# Fitting a nanobody to a Nocardia acyl carrier protein

How can a binder cover exposed hydrophobic side chains without stranding the acids beside them? A mostly helical site on the acyl carrier protein from Nocardia poses this problem: burying nonpolar surface is favourable, but taking water from a carboxylate is costly unless a polar partner replaces it.

Target sequence: MTHNRIHTSSEVTDTVLRMFGTELDTEVRPHDAISDLSAIDSVKLMRLVTDLEDHYRISLDDDAVFTVTTVGDLIDLVSTTLDSQP

Starting nanobody: QVQLVESGGGVVQPGRSLRLSCAASGSDFTLYVMGWYRQAPGKQRELVASINIGIGSTNYADSVKGRFTISRDNSKNTMYLQMNSLKPEDTAVYYCYAIAGVLDSLGRRKRDVYWGQGTQVTVSS

Modelled complex:
Amino acid sequence: MTHNRIHTSSEVTDTVLRMFGTELDTEVRPHDAISDLSAIDSVKLMRLVTDLEDHYRISLDDDAVFTVTTVGDLIDLVSTTLDSQP
Amino acid sequence: QVQLVESGGGVVQPGRSLRLSCAASGSDFTLYVMGWYRQAPGKQRELVASINIGIGSTNYADSVKGRFTISRDNSKNTMYLQMNSLKPEDTAVYYCYAIAGVLDSLGRRKRDVYWGQGTQVTVSS
């Protein structure tokens, strides 16, 4: 029953932190500025965003994606997008 | 589609400067990011510098901070990399890249990464 998942703010947080941590091979926190993560660049960010879109079956707004500053901002964008889906 | 054309590569002595250019062209696209990667023989492609088109923020690899400057002109579709105080370890093929949204046939904007053909920079005494 894969379509019955509940997407809480806590579950979204854990998923985003795990995906960033795996890509960057380091521990990542919501308050981390994306620009301060030494291994991240815009291409890696785009890949992470695409993976999140695939995981949640959502489409994130491109202008919002490229204006986020912290990992927490991205978590909020994902949560808000999930909440706005019927 | 977005097409990226680099220019300005060459062979220079250590301590000298080069200026790379990248022009983006196409129809029905919005640029979000432009930047440069480089790849030296036997190494993986690495970020050199990038600029966020919307907010203007820049990002640099630690190895080039203070020596390289990324900028764009008033047309917003041409980007430059000023490379000062060049070192032999800067020798690589330099690739322009862009993250852009391109309208598909259904009017939906699809985000993707676009790459230029690469331009060789060789720093040798």

All structures and binding outcomes here are computer predictions, not measurements.

Numbering runs sequentially along each chain, without an antibody scheme. Residues introduced by "target" belong to the carrier protein, and all others to the nanobody. Each variant is built on and compared with the baseline, the best design so far, and its substitutions carry forward only if it improves on that design.

## CDR3 and the target helices

Q: Y97 hydrogen-bonds to target S42 and touches target V43, while V113 rests against target V43 and M46. Is the Y97H, V113Y variant predicted to outperform the baseline?

A: No, it is predicted to underperform. No reliable pose emerges. Histidine may fall short of the serine, or tyrosine may crowd the valine's space.

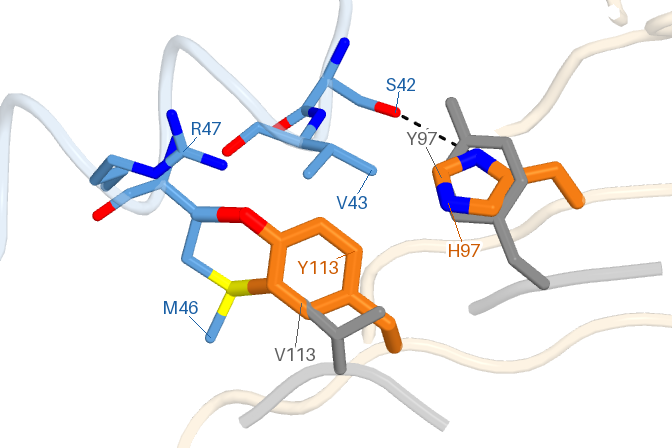
Y97H and V113Y near target S42, V43 and M46, with old side chains gray, new ones orange and target residues blue. These views use one predicted model apiece and draw its polar contacts as dashes; the discussion ignores those that don't recur across predictions.

Q: R111 forms salt bridges with target E53 and D62 and lies against target M46, D62 and F66. D112 grazes target M46. Is predicted binding preserved with R111N and D112E?

A: No, predicted binding falls sharply, and the pose is uncertain. Short, neutral asparagine cannot form those salt bridges, a plausible cause, although D112E may contribute.

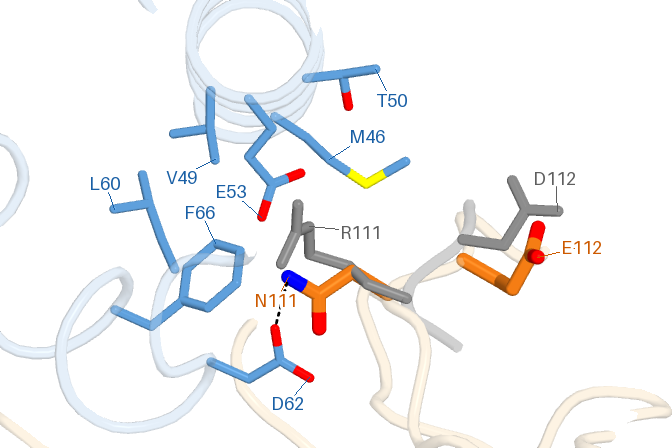
R111N and D112E near target M46, E53, D62 and F66.

## CDR1 and CDR2 around target F66

Q: V33 touches target S42 and F66, while T30 and G54 have no steady partners. Do T30I, V33S and G54N favour or disfavour binding?

A: They favour predicted binding, and all three enter the baseline. N54 settles against target F66, S33 only brushes it, and I30 makes no lasting contact. Y37 gains a hydrogen bond to the backbone of target V43, L47 shifts from target D41 to target A39, and N59 reaches target S35. The nanobody may be seated better, though no single substitution can take the credit.

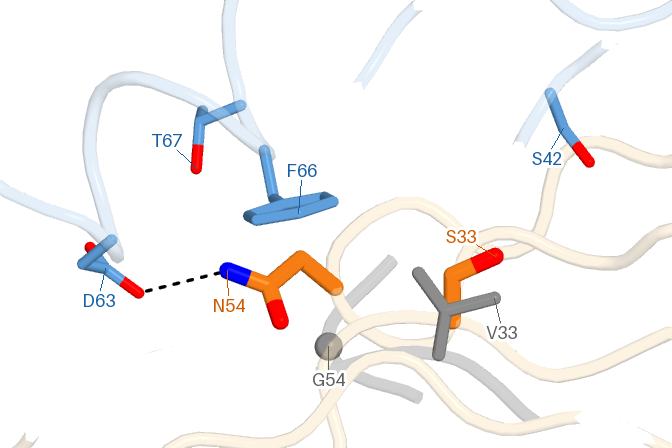
V33S and G54N near target S42, D63, F66 and T67.

Q: Y32 hydrogen-bonds to target D62 and leans on target D62 and F66, while I55 touches target T67. Is the Y32K, I55W variant expected to bind better than the baseline?

A: No, it is expected to bind far worse, and it has no dependable pose. Lysine's charge may not repay the lost ring, or tryptophan may be too bulky.

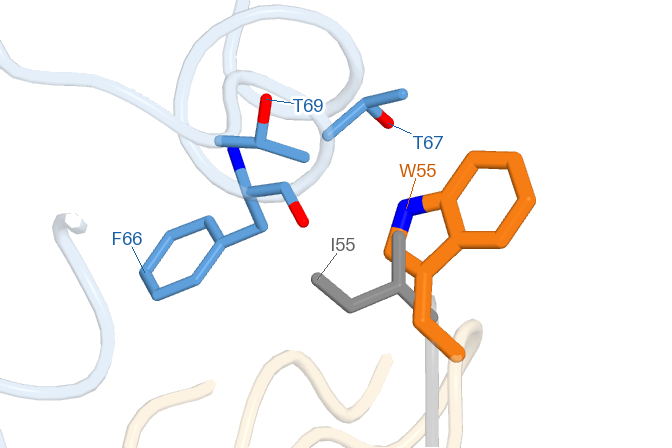
I55W laid onto the earlier design's pose, near target F66, T67 and T69.

Q: N54 contacts target F66, and S57 has no steady partner. Does modelled binding hold with N54G and S57F?

A: No, modelled binding is greatly reduced. F57 meets target S35, but G54 loses its hold on target F66, and the recently gained contacts of Y37, L47 and N59 disappear. Either substitution could be undoing that seating.

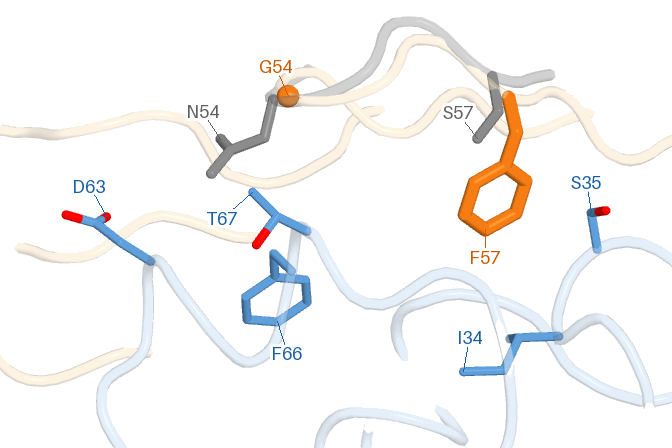
N54G and S57F near target S35, F66 and T67.

Q: Y32 engages target D62 and F66, S50 skims target S38 and S42, and Y97 engages target S42 and V43. How do Y32L, S50D and Y97F affect binding?

A: They disfavour predicted binding. L32 and F97 keep the packing but lose both tyrosine hydrogen bonds. D50 bonds to the side chain and backbone of target S42, yet sits near the like charge of target D41. Its new bonds apparently fail to cover the losses.

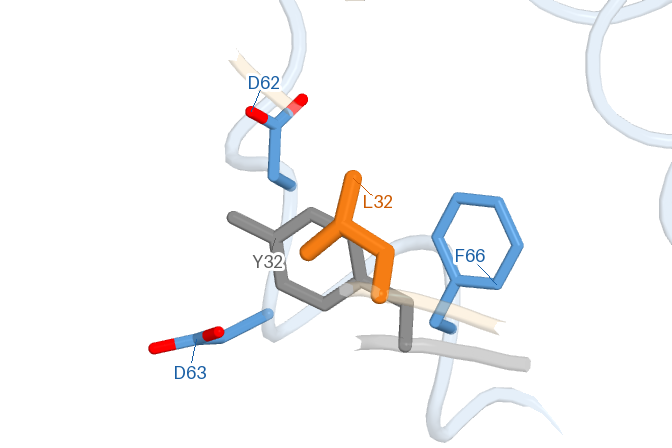
Y32L near target D62, D63 and F66.

Q: Y32 contacts target D62 and F66, S33 brushes target F66, and G56 has no regular contact. Is the Y32L, S33V, G56D variant predicted to beat the baseline?

A: No, it is predicted to fall far behind, with no trustworthy pose. Losing the tyrosine may hurt, as may replacing a flexible glycine with an acid when the target is itself acidic.

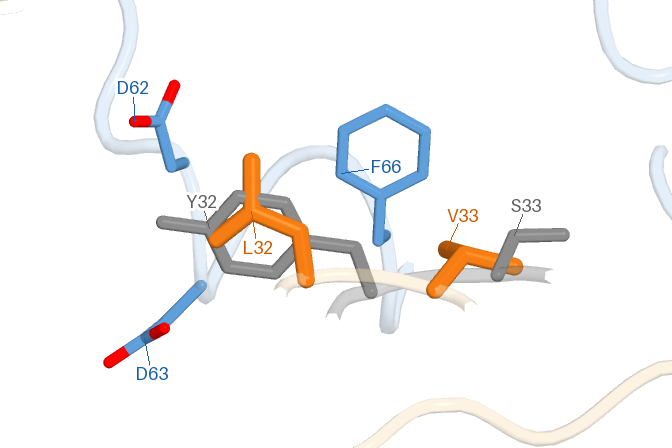
Y32L and S33V near target D62, D63 and F66.

Q: S33 lightly touches target F66, N54 rests on it, and I55 meets target T67. Is computed binding preserved with S33V, N54R and I55L?

A: Yes, computed binding is essentially preserved, so the baseline stays. V33 contacts target F66, R54 forms a salt bridge with target D63, and both R54 and L55 touch target T67. R111 adds a hydrogen bond to target T50. These gains may merely offset the lost N54 contact, since exposed salt bridges often contribute little.

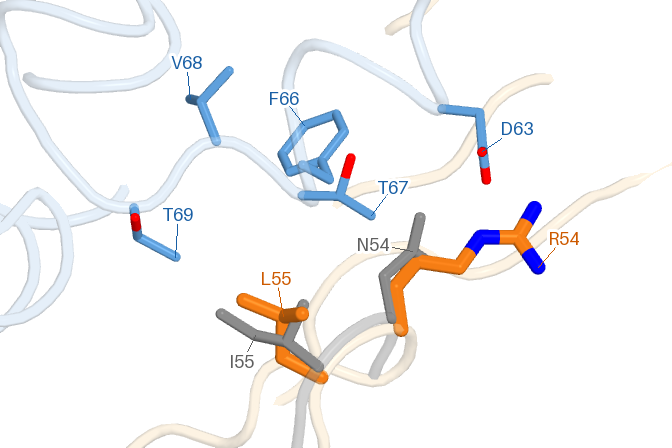
N54R and I55L near target D63, F66 and T67.

## The partners of target D62

Q: Y32 and Y97 hydrogen-bond to target D62 and S42, respectively. Do Y32L and Y97F favour or disfavour binding?

A: They strongly disfavour predicted binding, and no clear pose forms. The same pair does less harm alongside S50D, suggesting that the aspartate's bonds to target S42 partly compensate despite the nearby negative charge.

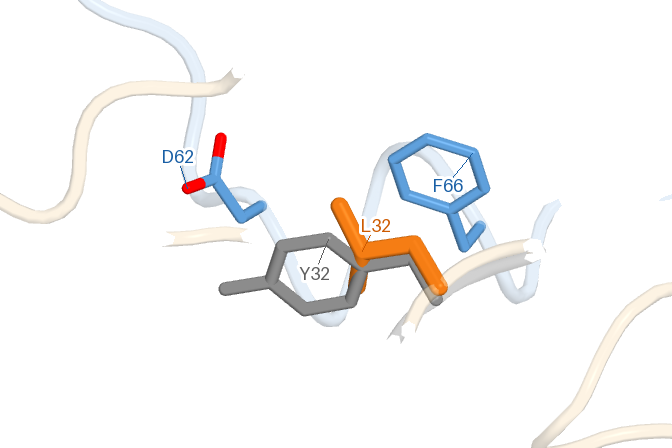
Y32L laid onto the earlier design's pose, near target D62 and F66.

Q: Y32 bonds to target D62 and lies against target F66, while D112 just reaches target M46. Is the Y32F, D112A variant expected to outperform the baseline?

A: No, it is expected to underperform by a wide margin, and its placement is unresolved. Phenylalanine keeps the ring, so the hydroxyl may matter in this baseline. Alternatively, D112 may help shape CDR3.

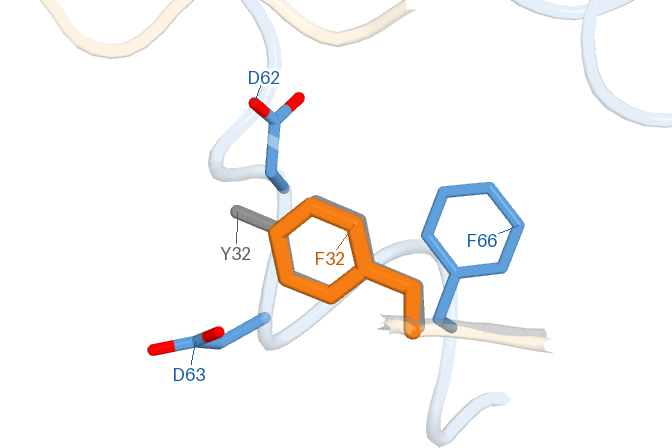
Y32F near target D62, D63 and F66.

Q: N52 hydrogen-bonds to the backbone of target F66, and R111 bridges target E53 and D62. Is predicted binding retained with N52S and R111H?

A: No, predicted binding drops steeply, leaving no reliable contacts to inspect. Both replacements are shorter, and a mostly neutral histidine probably cannot serve two acids.

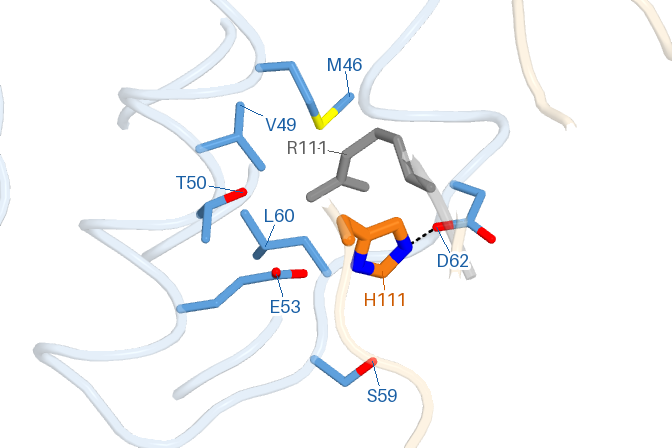
R111H near target M46, E53 and D62.

Q: Y32 sits against target D62 and F66, and N59 against target S35 and A39. Do Y32K and N59F help or hinder binding?

A: They greatly hinder modelled binding, and the pose is indefinite. This second setback with lysine suggests that charge cannot replace the tyrosine, although neither variant tests Y32K alone.

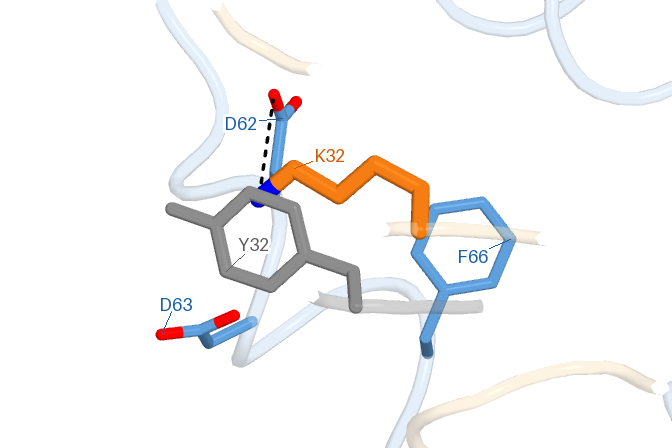
Y32K near target D62, D63 and F66.

## The edges of the interface

Q: S57 lacks a steady contact, and N59 touches target S35 and A39. Is the S57T, N59T variant predicted to outperform the baseline?

A: Yes, it is predicted to bind better, and both threonines carry forward. T59 keeps the same partners, T57 grazes target S35, and Y37 gains packing against target D41. Compact, branched side chains may suit this helix, but such small contact changes do not fully explain the gain.

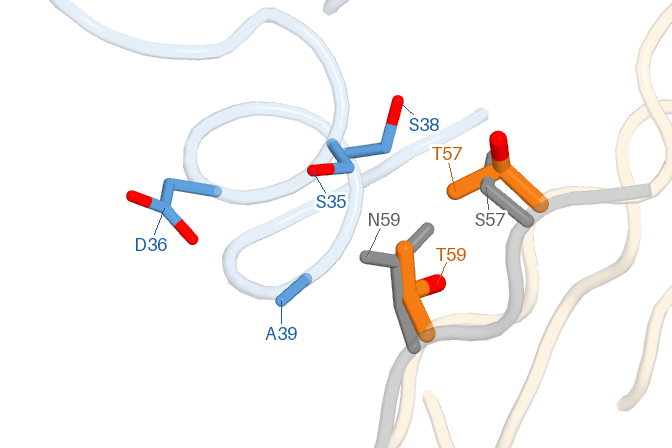
S57T and N59T near target S35, S38 and A39.

Q: Neither I53 nor G101 consistently touches the target. Is computed binding preserved with I53L and G101S?

A: Computed binding is preserved and improved, so both join the baseline. S101 hydrogen-bonds to target D62 as Y32 gives up that bond, and N54 gains one to the backbone of target D63. Serine may be the better-placed donor, although L53, still without steady contact, could act through loop shape.

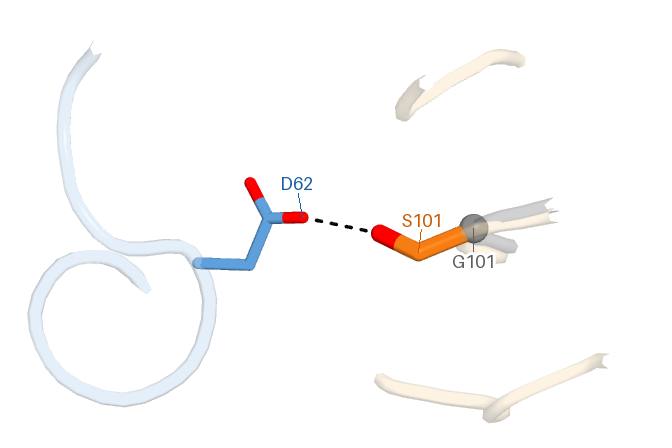
G101S near target D62.

## Across the face, from target S35 to target F66

Q: Y97 bonds to target S42 and covers target V43, while S101 bonds to target D62. Do Y97I and S101N favour or disfavour binding?

A: They strongly disfavour predicted binding. N101 keeps the bond to target D62, but I97 loses target S42 and scarcely reaches target V43. Y37 also loses its backbone bond to target V43, and R111 leaves target F66. The missing tyrosine seems the likelier cause, though it is not isolated.

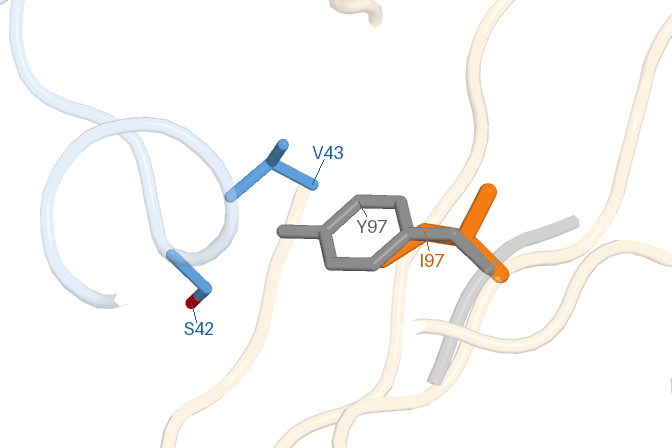
Y97I near target S42 and V43.

Q: Y32 now rests on target D62, D63 and F66, and Y97 still engages target S42 and V43. Is the Y32H, Y97L variant expected to surpass the baseline?

A: No, it is expected to bind less well. H32 retains target D62 and F66, L97 only skims target V43, and N54 loses its backbone bond to target D63. Y37 picks up a hydrogen bond to target S42, perhaps cushioning the loss of the tyrosines.

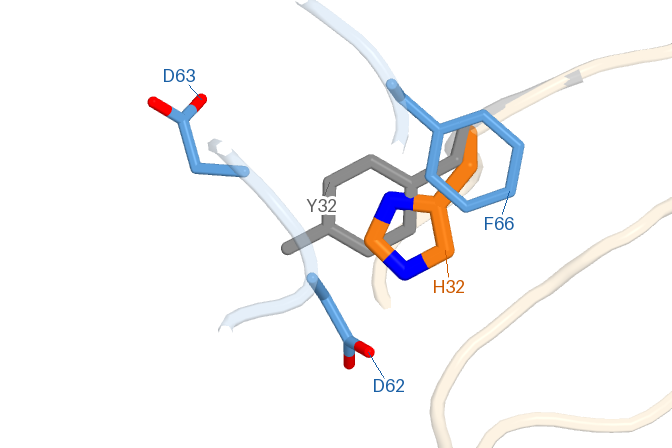
Y32H near target D62, D63 and F66.

Q: T59 lies against target S35 and A39, and S101 bonds to target D62. Does modelled binding hold with T59W and S101K?

A: No, modelled binding is much reduced. K101 forms a salt bridge with target D62 and W59 moves to target S38, but Y37 loses its backbone bonds to target S42 and V43, along with its packing against the latter. The larger side chains may push the framework out of position.

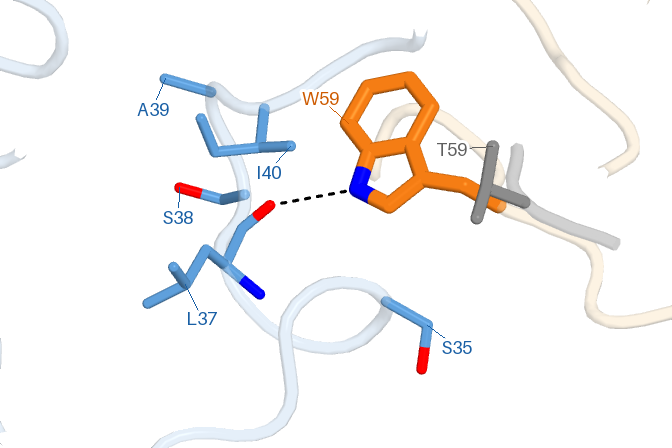
T59W near target S35, S38 and A39.

Q: S33 touches target F66, while R111 bridges target E53 and D62 and lies along target M46 and F66. How do S33F and R111Y affect binding?

A: They heavily disfavour predicted binding. Y111 hydrogen-bonds to target E53 and touches target D62 and F66, but both salt bridges and the contact with target M46 vanish. F33 merely brushes target S38. Lost charge and added bulk may both contribute.

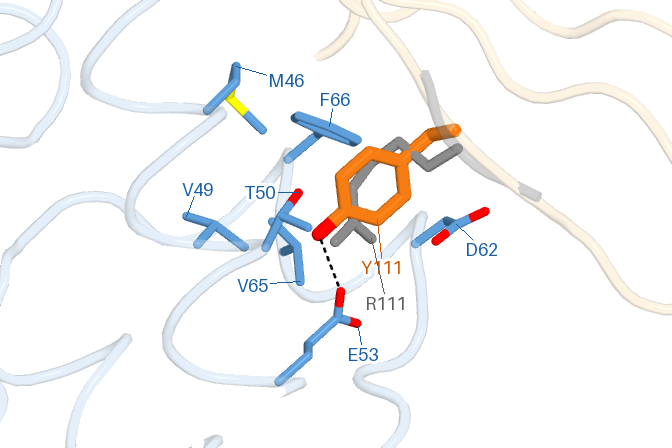
R111Y near target M46, E53, D62 and F66.

## The whole interface

The best design carries T30I, V33S, I53L, G54N, S57T, N59T and G101S. It is predicted to bind far better than the starting nanobody, and its interface is modelled with confidence.

Final sequence: QVQLVESGGGVVQPGRSLRLSCAASGSDFILYSMGWYRQAPGKQRELVASINLNIGTTTYADSVKGRFTISRDNSKNTMYLQMNSLKPEDTAVYYCYAIASVLDSLGRRKRDVYWGQGTQVTVSS

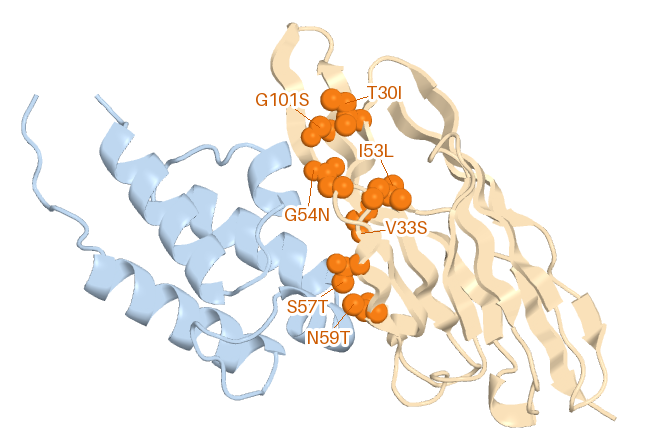
The final complex, with the target pale blue, the nanobody pale orange and side chains that differ from the start as orange spheres.

The predictions favour side chains that combine packing with polar bonding. Arginine at 111 pairs with target E53 and D62 while covering target M46 and F66. Tyrosine at 97 serves target S42 and V43, and tyrosine at 32 lies across target D62, D63 and F66. Every variant replacing one of these three fares worse, though always with accompanying substitutions.

Around them, the favoured design keeps Y37 bonded to target D41 and the backbone of target S42 and V43, and N52 bonded to the backbone of target F66. Hydrophobic I99 covers target M46 and F66, while V113 and W115 meet target V43. Small polar residues complete the fit: S33 and N54 at target F66, T59 at target S35 and A39, and S101 at target D62.

The predictions argue against bulky aromatics at 33, 55, 57, 59 and 113, again judging from combined substitutions. They also give no reason to add positive charge simply because the target is acidic. They favour compact hydrogen-bonding side chains that leave the arginine and tyrosines in place.